A surface that mixes acidic side chains with oily ones poses an awkward problem: a binder has to cover the nonpolar parts without stripping water from carboxylates it cannot pair with. The surface here belonged to an archaeal nucleoside phosphorylase domain-containing protein, and the binder was a nanobody. All structures and changes in binding below were computed, and none was measured.

Target: MVMEDLIADGAETFLSIGLAGCLSESVAMGEFVVCEKAIRDEGTSHHYVESETYARPSDSVVTTIRETLREREEPFHVGPSWTTDAVYQETRAEVERYADQGVLTVEMEAATVFTVAAYRGVDAGAMFVVSDYLGPSEWEPNFHLAEEDLRQLGDTAKSVLVRIRGSTGTTA

Starting nanobody: DVQLVESGGGLVQPGGSLRLSCAASESIFGVRYLAWYRQGPGEQRELVAVISSGDRTEYADSVKGRFTISRDNAKNMVYLLMSNLRPEDTAVYYCNRLRAGPWGQGTQVTVSS

Here is the predicted structure of the unmutated complex.
């Protein structure tokens, strides 16, 4: 696992970023979502921890992400994600069930990253840009509209990591 | 939340023009995508036009070449200029962020001879 190799090399903070499907009408296309917690519907995290439904990011990383987005004046939401190995296999019933629980996004990575990070004692967070909507829509915009959003997400992620490295903490 | 209020609808003859307006309660400067939707009688709401924060636009095939979306960030306004209107353009038109709720009241456009 690439993450384990990086931890062995001394990496202390991990930030999962990418596109996510949207489960909520309150989150618009191209908007950013900061992952509050992730439903573990994938196989990898269960090799590390068996007993919990959710994997959780580091509070410090979530705080830094939110502060960075506010300073950049980028609108964002905070909420749960559904991490699944089978993104294209979602049923309407599953989507409705998770949406009713307040889950905002679906993607393939966050729960694994959070679980491994917690197990190995390193920090992790995740943020996404919504690229599609799983609700009742019959026409979808061209994917090229998301390219600028993904670029902006990457720039924000770089700023987050710089801020973590340069942080003086609250006790200075 | 940004609240969006549609206006400018009305009754118009085929071939006519209308300009719809959408007033935002707050700044739209950072809003990445703004869109117009419409819902005809007994139909699902459909996306008609979208405009990015960089003023790039896309349109449904049924309106391409006839409709023009624009945004004025300084006035917190989104517009839909509709030209060469047809009876099938009859619908309630809504403005919103792309693929988001909640929805406003909309503005009725009726194209009829």
């Amino acid at each position: 696992m690439v993450m384990e190799d990086l931890i062995a090399d001394g990496a202390e903070t991990f930030l999962s970023i990418g596109l996510a499907g949207c489960l909520s009408e309150s989150v618009a296309m191209g908007e950013f979502v900061v992952c509050e917690k992730a439903i573990r519907d994938e196989g990898t995290s269960h090799h590390y921890v068996e007993s919990e439904t959710y994997a959780r990011p580091s509070d410090s990383v979530v705080t830094t992400i939110r502060e960075t987005l506010r300073e950049r004046e980028e609108p964002f939401h905070v909420g749960p994600s559904w991490t699944t190995d089978a993104v294209y296999q979602e049923t309407r019933a599953e989507v409705e069930r998770y949406a009713d629980q307040g889950v905002l996004t679906v993607e393939m990575e966050a729960a694994t990253v959070f679980t491994v990070a917690a197990y190995r004692g390193v920090d992790a967070g995740a943020m996404f840009v919504v690229s599609d909507y799983l609700g009742p829509s019959e026409w979808e915009p061209n994917f090229h509209l998301a390219e600028e959003d993904l670029r902006q997400l990457g720039d924000t992620a770089k700023s987050v990591l710089v801020r973590i490295r340069g942080s003086t903490g609250t006790t200075a | 939340d940004v609240q969006l209020v549609e206006s400018g609808g009305g009754l118009v003859q085929p071939g006519g023009s209308l300009r719809l307006s959408c007033a935002a309660s707050e700044s739209i400067f950072g809003v990445r995508y703004l869109a117009w939707y419409r819902q005809g009688p007994g139909e699902q709401r459909e996306l008609v036009a979208v405009i990015s924060s960089g003023d790039r636009t896309e349109y449904a095939d049924s309106v391409k070449g006839r409709f023009t979306i624009s945004r004025d960030n300084a006035k917190n306004m989104v517009y839909l200029l509709m030209s060469n209107l047809r009876p099938e353009d009859t619908a309630v038109y809504y403005c919103n962020r792309l693929r988001a709720g909640p929805w406003g009241q909309g503005t009725q456009v009726t194209v009829s001879s």

Numbering runs sequentially along each chain, without an antibody scheme. Each design was compared with the baseline, the best design up to that point. The starting nanobody had no reliable pose, so its residues had no assignable contacts.

## Design 1: positions 33, 97 and 98

The nanobody received leucine in place of Tyr33 in CDR1, plus lysine in place of Arg97 and isoleucine in place of Leu98 in CDR3. By the model, it was less likely to bind. It still lacked a dependable pose, so contacts could not explain the decline.

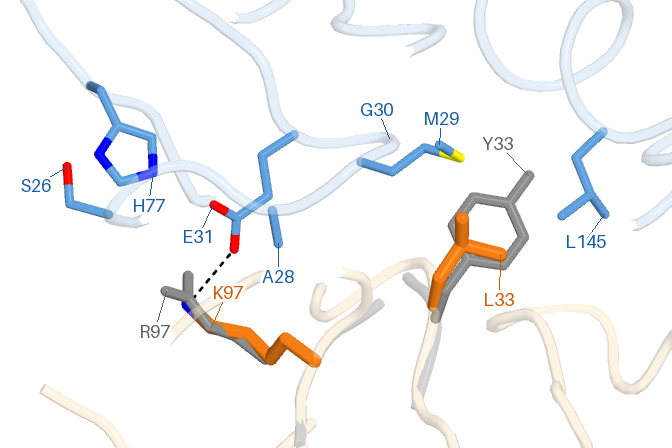
Positions 33 and 97 changing to leucine and lysine near target Met29, Glu31 and Leu145, with old side chains gray, new ones orange and target residues blue. Only one of the repeated predictions is pictured each time, with dashes for its possible hydrogen bonds; the description keeps to bonds found in a majority of the models.

## Design 2: positions 32 and 33

CDR1 took tyrosine in place of Arg32 and phenylalanine in place of Tyr33. The modelled chance of binding fell, and the pose remained uncertain. Losing a positive charge may have hurt against an acidic target, but neither substitution was tested alone.

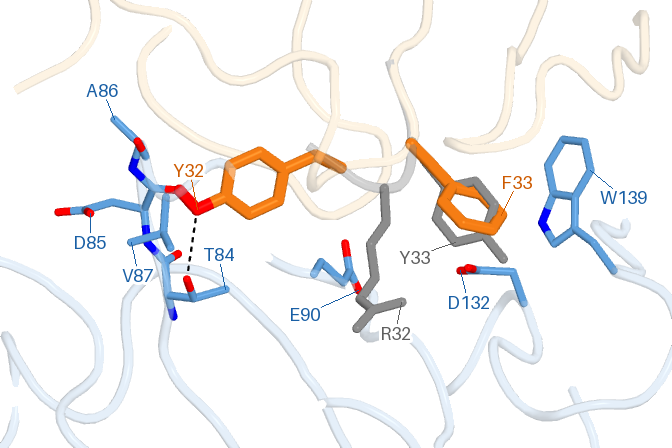
Tyrosine at 32 and phenylalanine at 33, with the old binder laid onto the new pose near target Asp85, Asp132 and Trp139.

## Design 3: position 59

This design had arginine in place of Tyr59 in CDR2. The model rated it about as likely to bind as the baseline, and the added charge brought no settled pose.

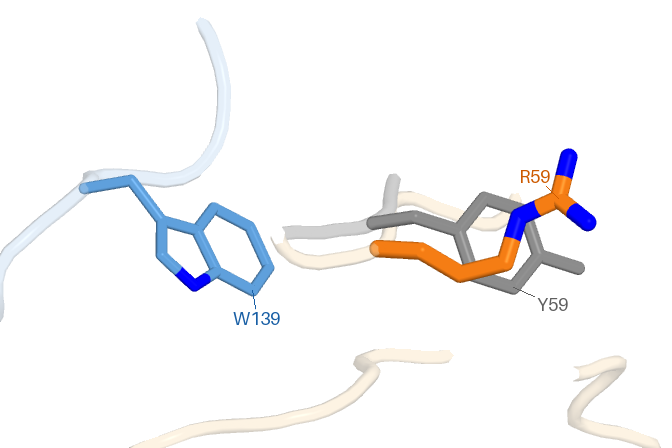
Arginine in place of Tyr59, shown with target Trp139.

## Design 4: lysine at 97

Lysine in place of Arg97 kept the charge while removing the guanidinium group. Binding was predicted to be about equally likely, again without a reliable pose.

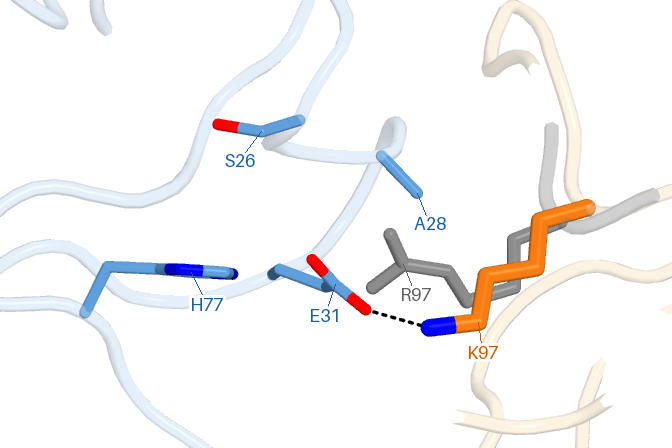
Lysine in place of Arg97, with target Ser26, Ala28 and Glu31.

## Design 5: isoleucine at 97

Isoleucine in place of Arg97 exchanged the charge for a branched hydrocarbon. The model's outlook hardly moved, and the nanobody's placement stayed unresolved.

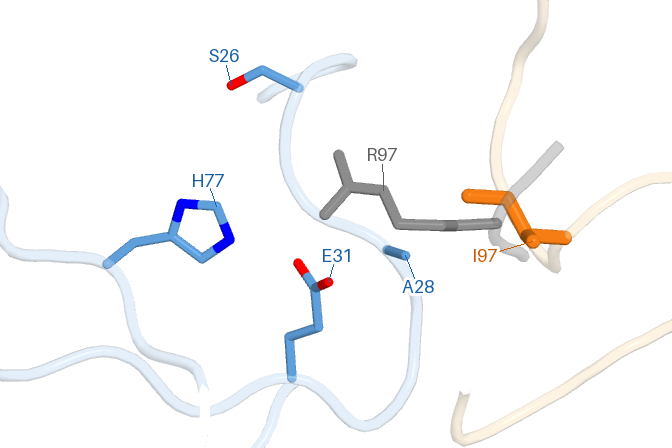
Isoleucine in place of Arg97, with target Ala28, Glu31 and His77.

## Design 6: glycine at 97

Glycine in place of Arg97 removed the side chain altogether. This too left the predicted likelihood of binding about level, so the starting sequence remained the baseline. Without a defined interface, such indifference probably said little about what the position could contribute.

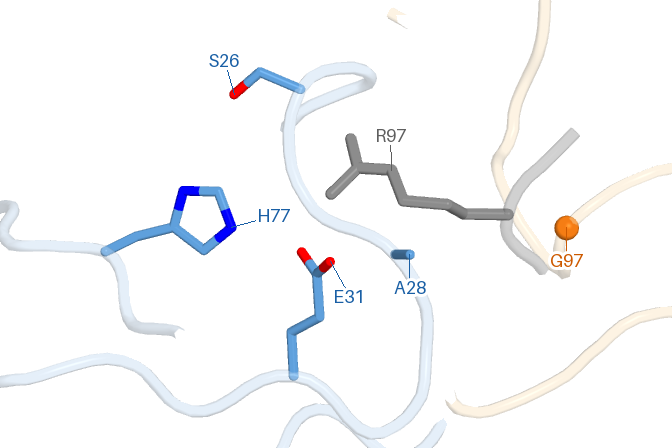
Glycine in place of Arg97, with target Ser26, Glu31 and His77.

## Design 7: positions 56 and 58

CDR2 received methionine in place of Arg56 and serine in place of Glu58, neither of which had known contacts. By the model, this design was more likely to bind, and it became the baseline.

A credible pose appeared. Met56 lay against target Phe143, while Ser58 touched target Trp139, Pro141 and Phe143 and hydrogen-bonded to Asn142, including its backbone. Neutral side chains plausibly suited this aromatic stretch better than charged ones, though the credit could not be divided.

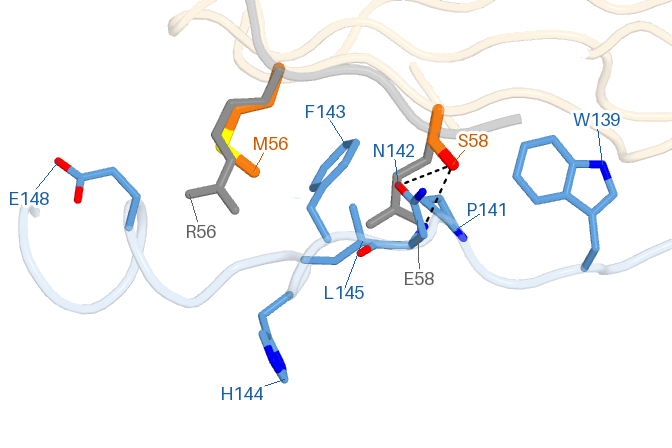
Methionine at 56 and serine at 58, with target Trp139, Pro141, Asn142 and Phe143.

## Design 8: positions 33, 59 and 98

The substitutions were glutamine in place of Tyr33, arginine in place of Tyr59 and tyrosine in place of Leu98. Tyr33 had contacted target Met29, Gly30, Phe143 and Leu145, hydrogen-bonding to Asp149 and the Ala146 backbone. Tyr59 had grazed target Trp139. Leu98 had touched target Leu145 and Met29, pairing backbones with the latter.

The model found binding more likely, and all three were carried forward. Gln33 kept the bond to target Asp149 and bonded to the Leu145 backbone, Tyr98 kept the Met29 pairing, and Arg59 remained peripheral. Binder Val50 and Ser52 gained packing on target Trp139 and Leu145, respectively, although binder Arg32 lost a salt bridge to target Glu74. The slimmer glutamine may have let the nanobody reseat, but its effect was not isolated.

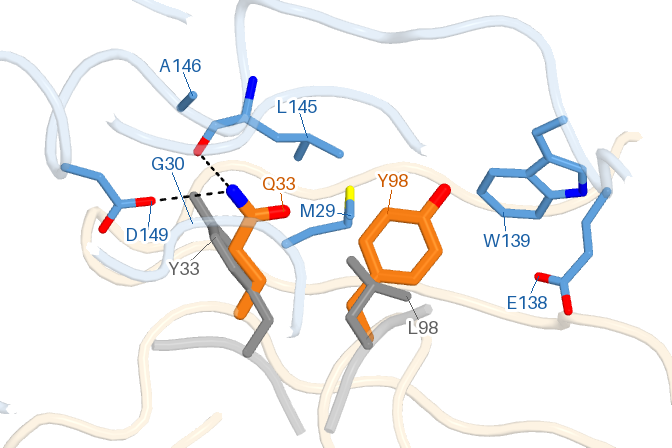
Glutamine at 33 and tyrosine at 98, with target Met29, Leu145 and Asp149.

## Design 9: positions 32, 33 and 99

Next came lysine in place of Arg32, tyrosine in place of Gln33 and phenylalanine in place of Arg99. Arg32 had lain along target Gly30, Glu31 and Phe32, forming a salt bridge with Asp149 and a hydrogen bond with Gln152. Gln33 had bonded to target Asp149 and Leu145, and Arg99 had rested on target Met29 and Tyr133.

Binding became far less likely, by the model, and the pose was lost. Lysine may have been unable to reproduce arginine's spread of hydrogen bonds, but the other substitutions could also have been responsible.

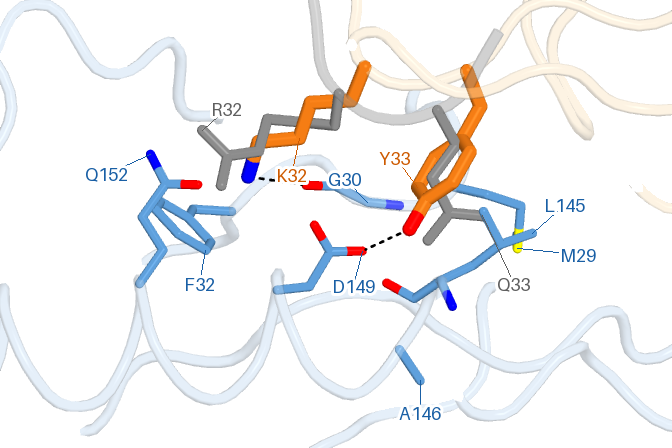
Lysine at 32 and tyrosine at 33, with target Gly30, Asp149 and Gln152.

## Design 10: positions 33, 58 and 59

Three starting residues returned: tyrosine in place of Gln33, glutamate in place of Ser58 and tyrosine in place of Arg59. Gln33 had bonded to target Asp149 and Leu145. Ser58 and Arg59 had only brushed target Trp139, with Ser58 also near Asn142.

The predicted chance of binding dropped sharply, leaving no trustworthy pose. Both tyrosines had been compatible with a pose in design 7, which made the glutamate a reasonable suspect.

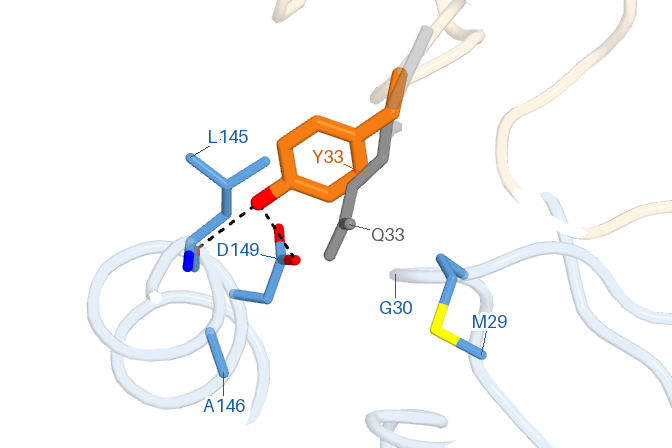
Tyrosine in place of Gln33, with target Met29, Leu145 and Asp149.

## Design 11: positions 32 and 58

This design combined valine in place of Arg32, the partner of target Asp149 and Gln152, with glutamate in place of Ser58, which sat lightly against target Trp139 and Asn142. The model judged it much less likely to bind and could not place it reliably. Removing a salt bridge and adding negative charge were both plausible causes.

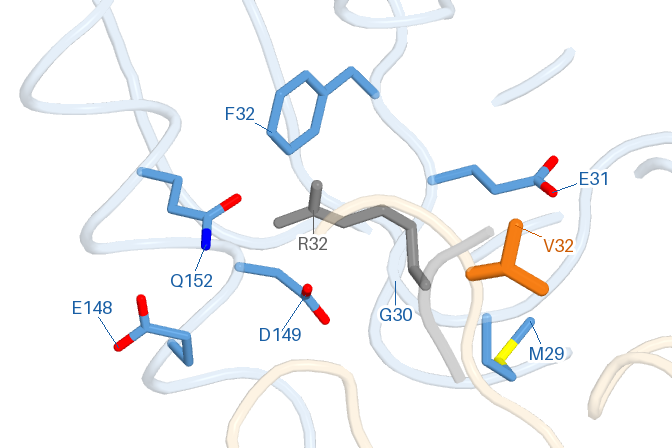
Valine in place of Arg32, with the variant laid onto the earlier pose near target Glu31, Asp149 and Gln152.

## Design 12: position 98

The only substitution was valine in place of Tyr98, which had packed and paired backbones with target Met29. The result was far less likely to bind, by the model.

Valine preserved both interactions, so its own contacts did not explain the loss. However, binder Gln33 and Met56 came away from target Leu145, and binder Arg32 from target Glu31. A short, beta-branched residue may have supported the surrounding interface less well than tyrosine.

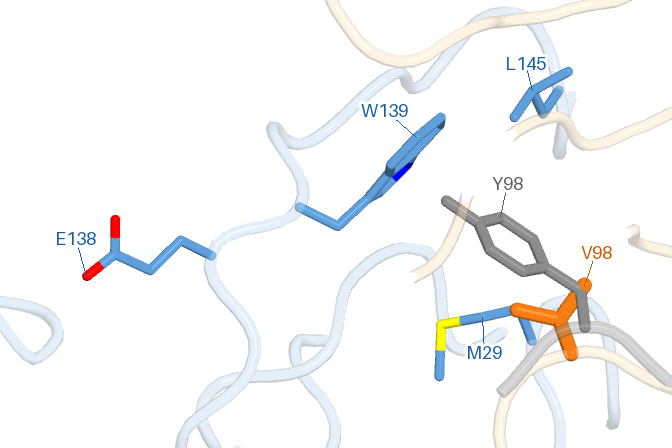
Valine in place of Tyr98, with target Met29, Trp139 and Leu145.

## Design 13: position 58

Here the nanobody had glutamine in place of Ser58, which had only skimmed target Trp139 and Asn142. The modelled likelihood of binding rose, making this the baseline.

Gln58 packed against target Trp139 and hydrogen-bonded to Asn142. It probably supplied reach that serine lacked, without the charge of the similarly sized glutamate.

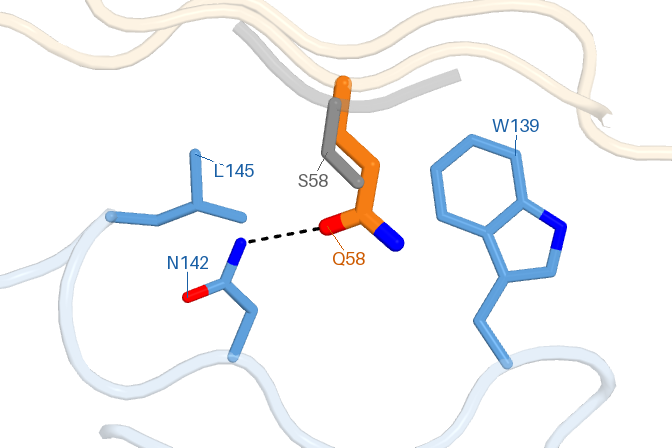
Glutamine in place of Ser58, with target Trp139 and Asn142.

## Design 14: position 100

CDR3 took phenylalanine in place of Ala100, which had touched target Ala28. By the model, binding was much less likely.

Phe100 reached target Tyr133, and binder Tyr98 gained contact with target Trp139. But binder Arg32 lost its salt bridge to target Asp149, binder Leu47 its backbone bond to target Glu138, and binder Val50 its packing on Trp139. Accommodating the ring in this loop apparently disturbed distant contacts.

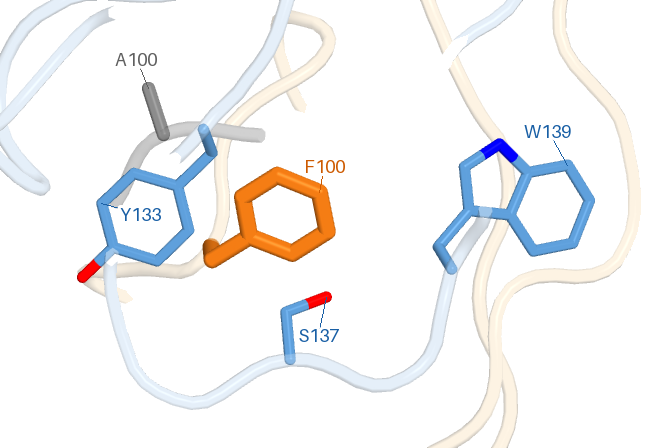
Phenylalanine in place of Ala100, with the old binder laid onto the new pose near target Tyr133 and Trp139.

## Design 15: positions 30, 99 and 100

The nanobody received leucine in place of Gly30, glycine in place of Arg99 and phenylalanine in place of Ala100. Its Gly30 had grazed target Pro75, and Ala100 had touched target Ala28. Arg99 had contacted target Met29, Tyr133 and Ser137 and bonded to the Pro136 backbone.

The model considered this design more likely to bind, and it became the baseline. Leu30 packed on target Pro75, Gly99 just reached Ala28, and Phe100 lay against Glu25 and Tyr133. Since phenylalanine alone had been harmful, its neighbors evidently mattered. Glycine may have given the ring room or flexibility, though Leu30 could also have contributed.

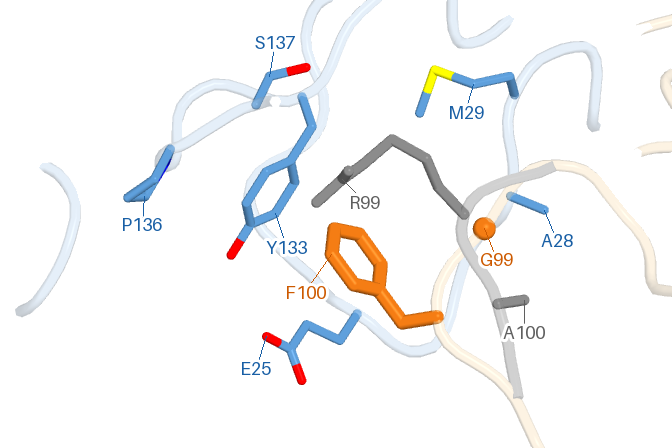
Glycine at 99 and phenylalanine at 100, with target Glu25, Ala28 and Tyr133.

## The resulting nanobody

Design 15 was the best overall, with a confidently modelled interface and a far higher predicted likelihood of binding than the start.

Final nanobody: DVQLVESGGGLVQPGGSLRLSCAASESIFLVRQLAWYRQGPGEQRELVAVISSGDMTQRADSVKGRFTISRDNAKNMVYLLMSNLRPEDTAVYYCNRYGFGPWGQGTQVTVSS

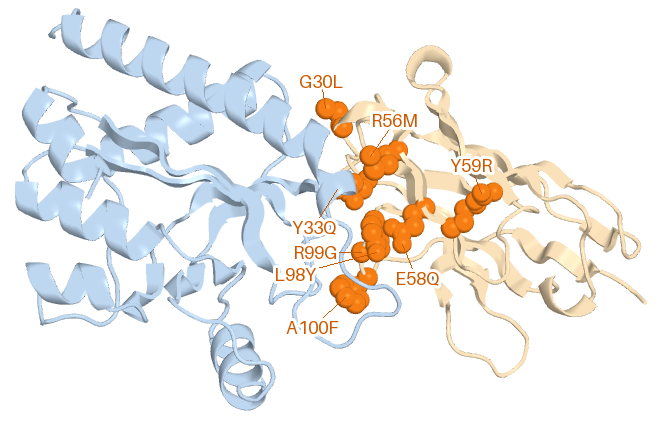
The final complex, with the target pale blue, the nanobody pale orange and side chains differing from the start as orange spheres.

## What the predictions favored

The predictions favored hydrogen-bond donors facing target Asp149, supplied by binder Arg32, Gln33 and Ser53. Binder Arg97 formed a salt bridge with target Glu31, though it was never varied once a pose existed. Target Trp139 and Leu145 were covered by uncharged side chains, including binder Leu47, Val50, Met56 and Gln58, with the glutamine also bonding to target Asn142. Binder Tyr98 paired backbones with target Met29, while Leu30 and Phe100 added nonpolar contact at target Pro75 and Tyr133.

The clearest things to avoid were valine at 98 and phenylalanine at 100 without its accompanying substitutions. Replacing Arg32 or restoring Glu58 also looked unfavorable, though only in combinations. Framework Glu46 remained close to target Glu138, a possible repulsion that went untested.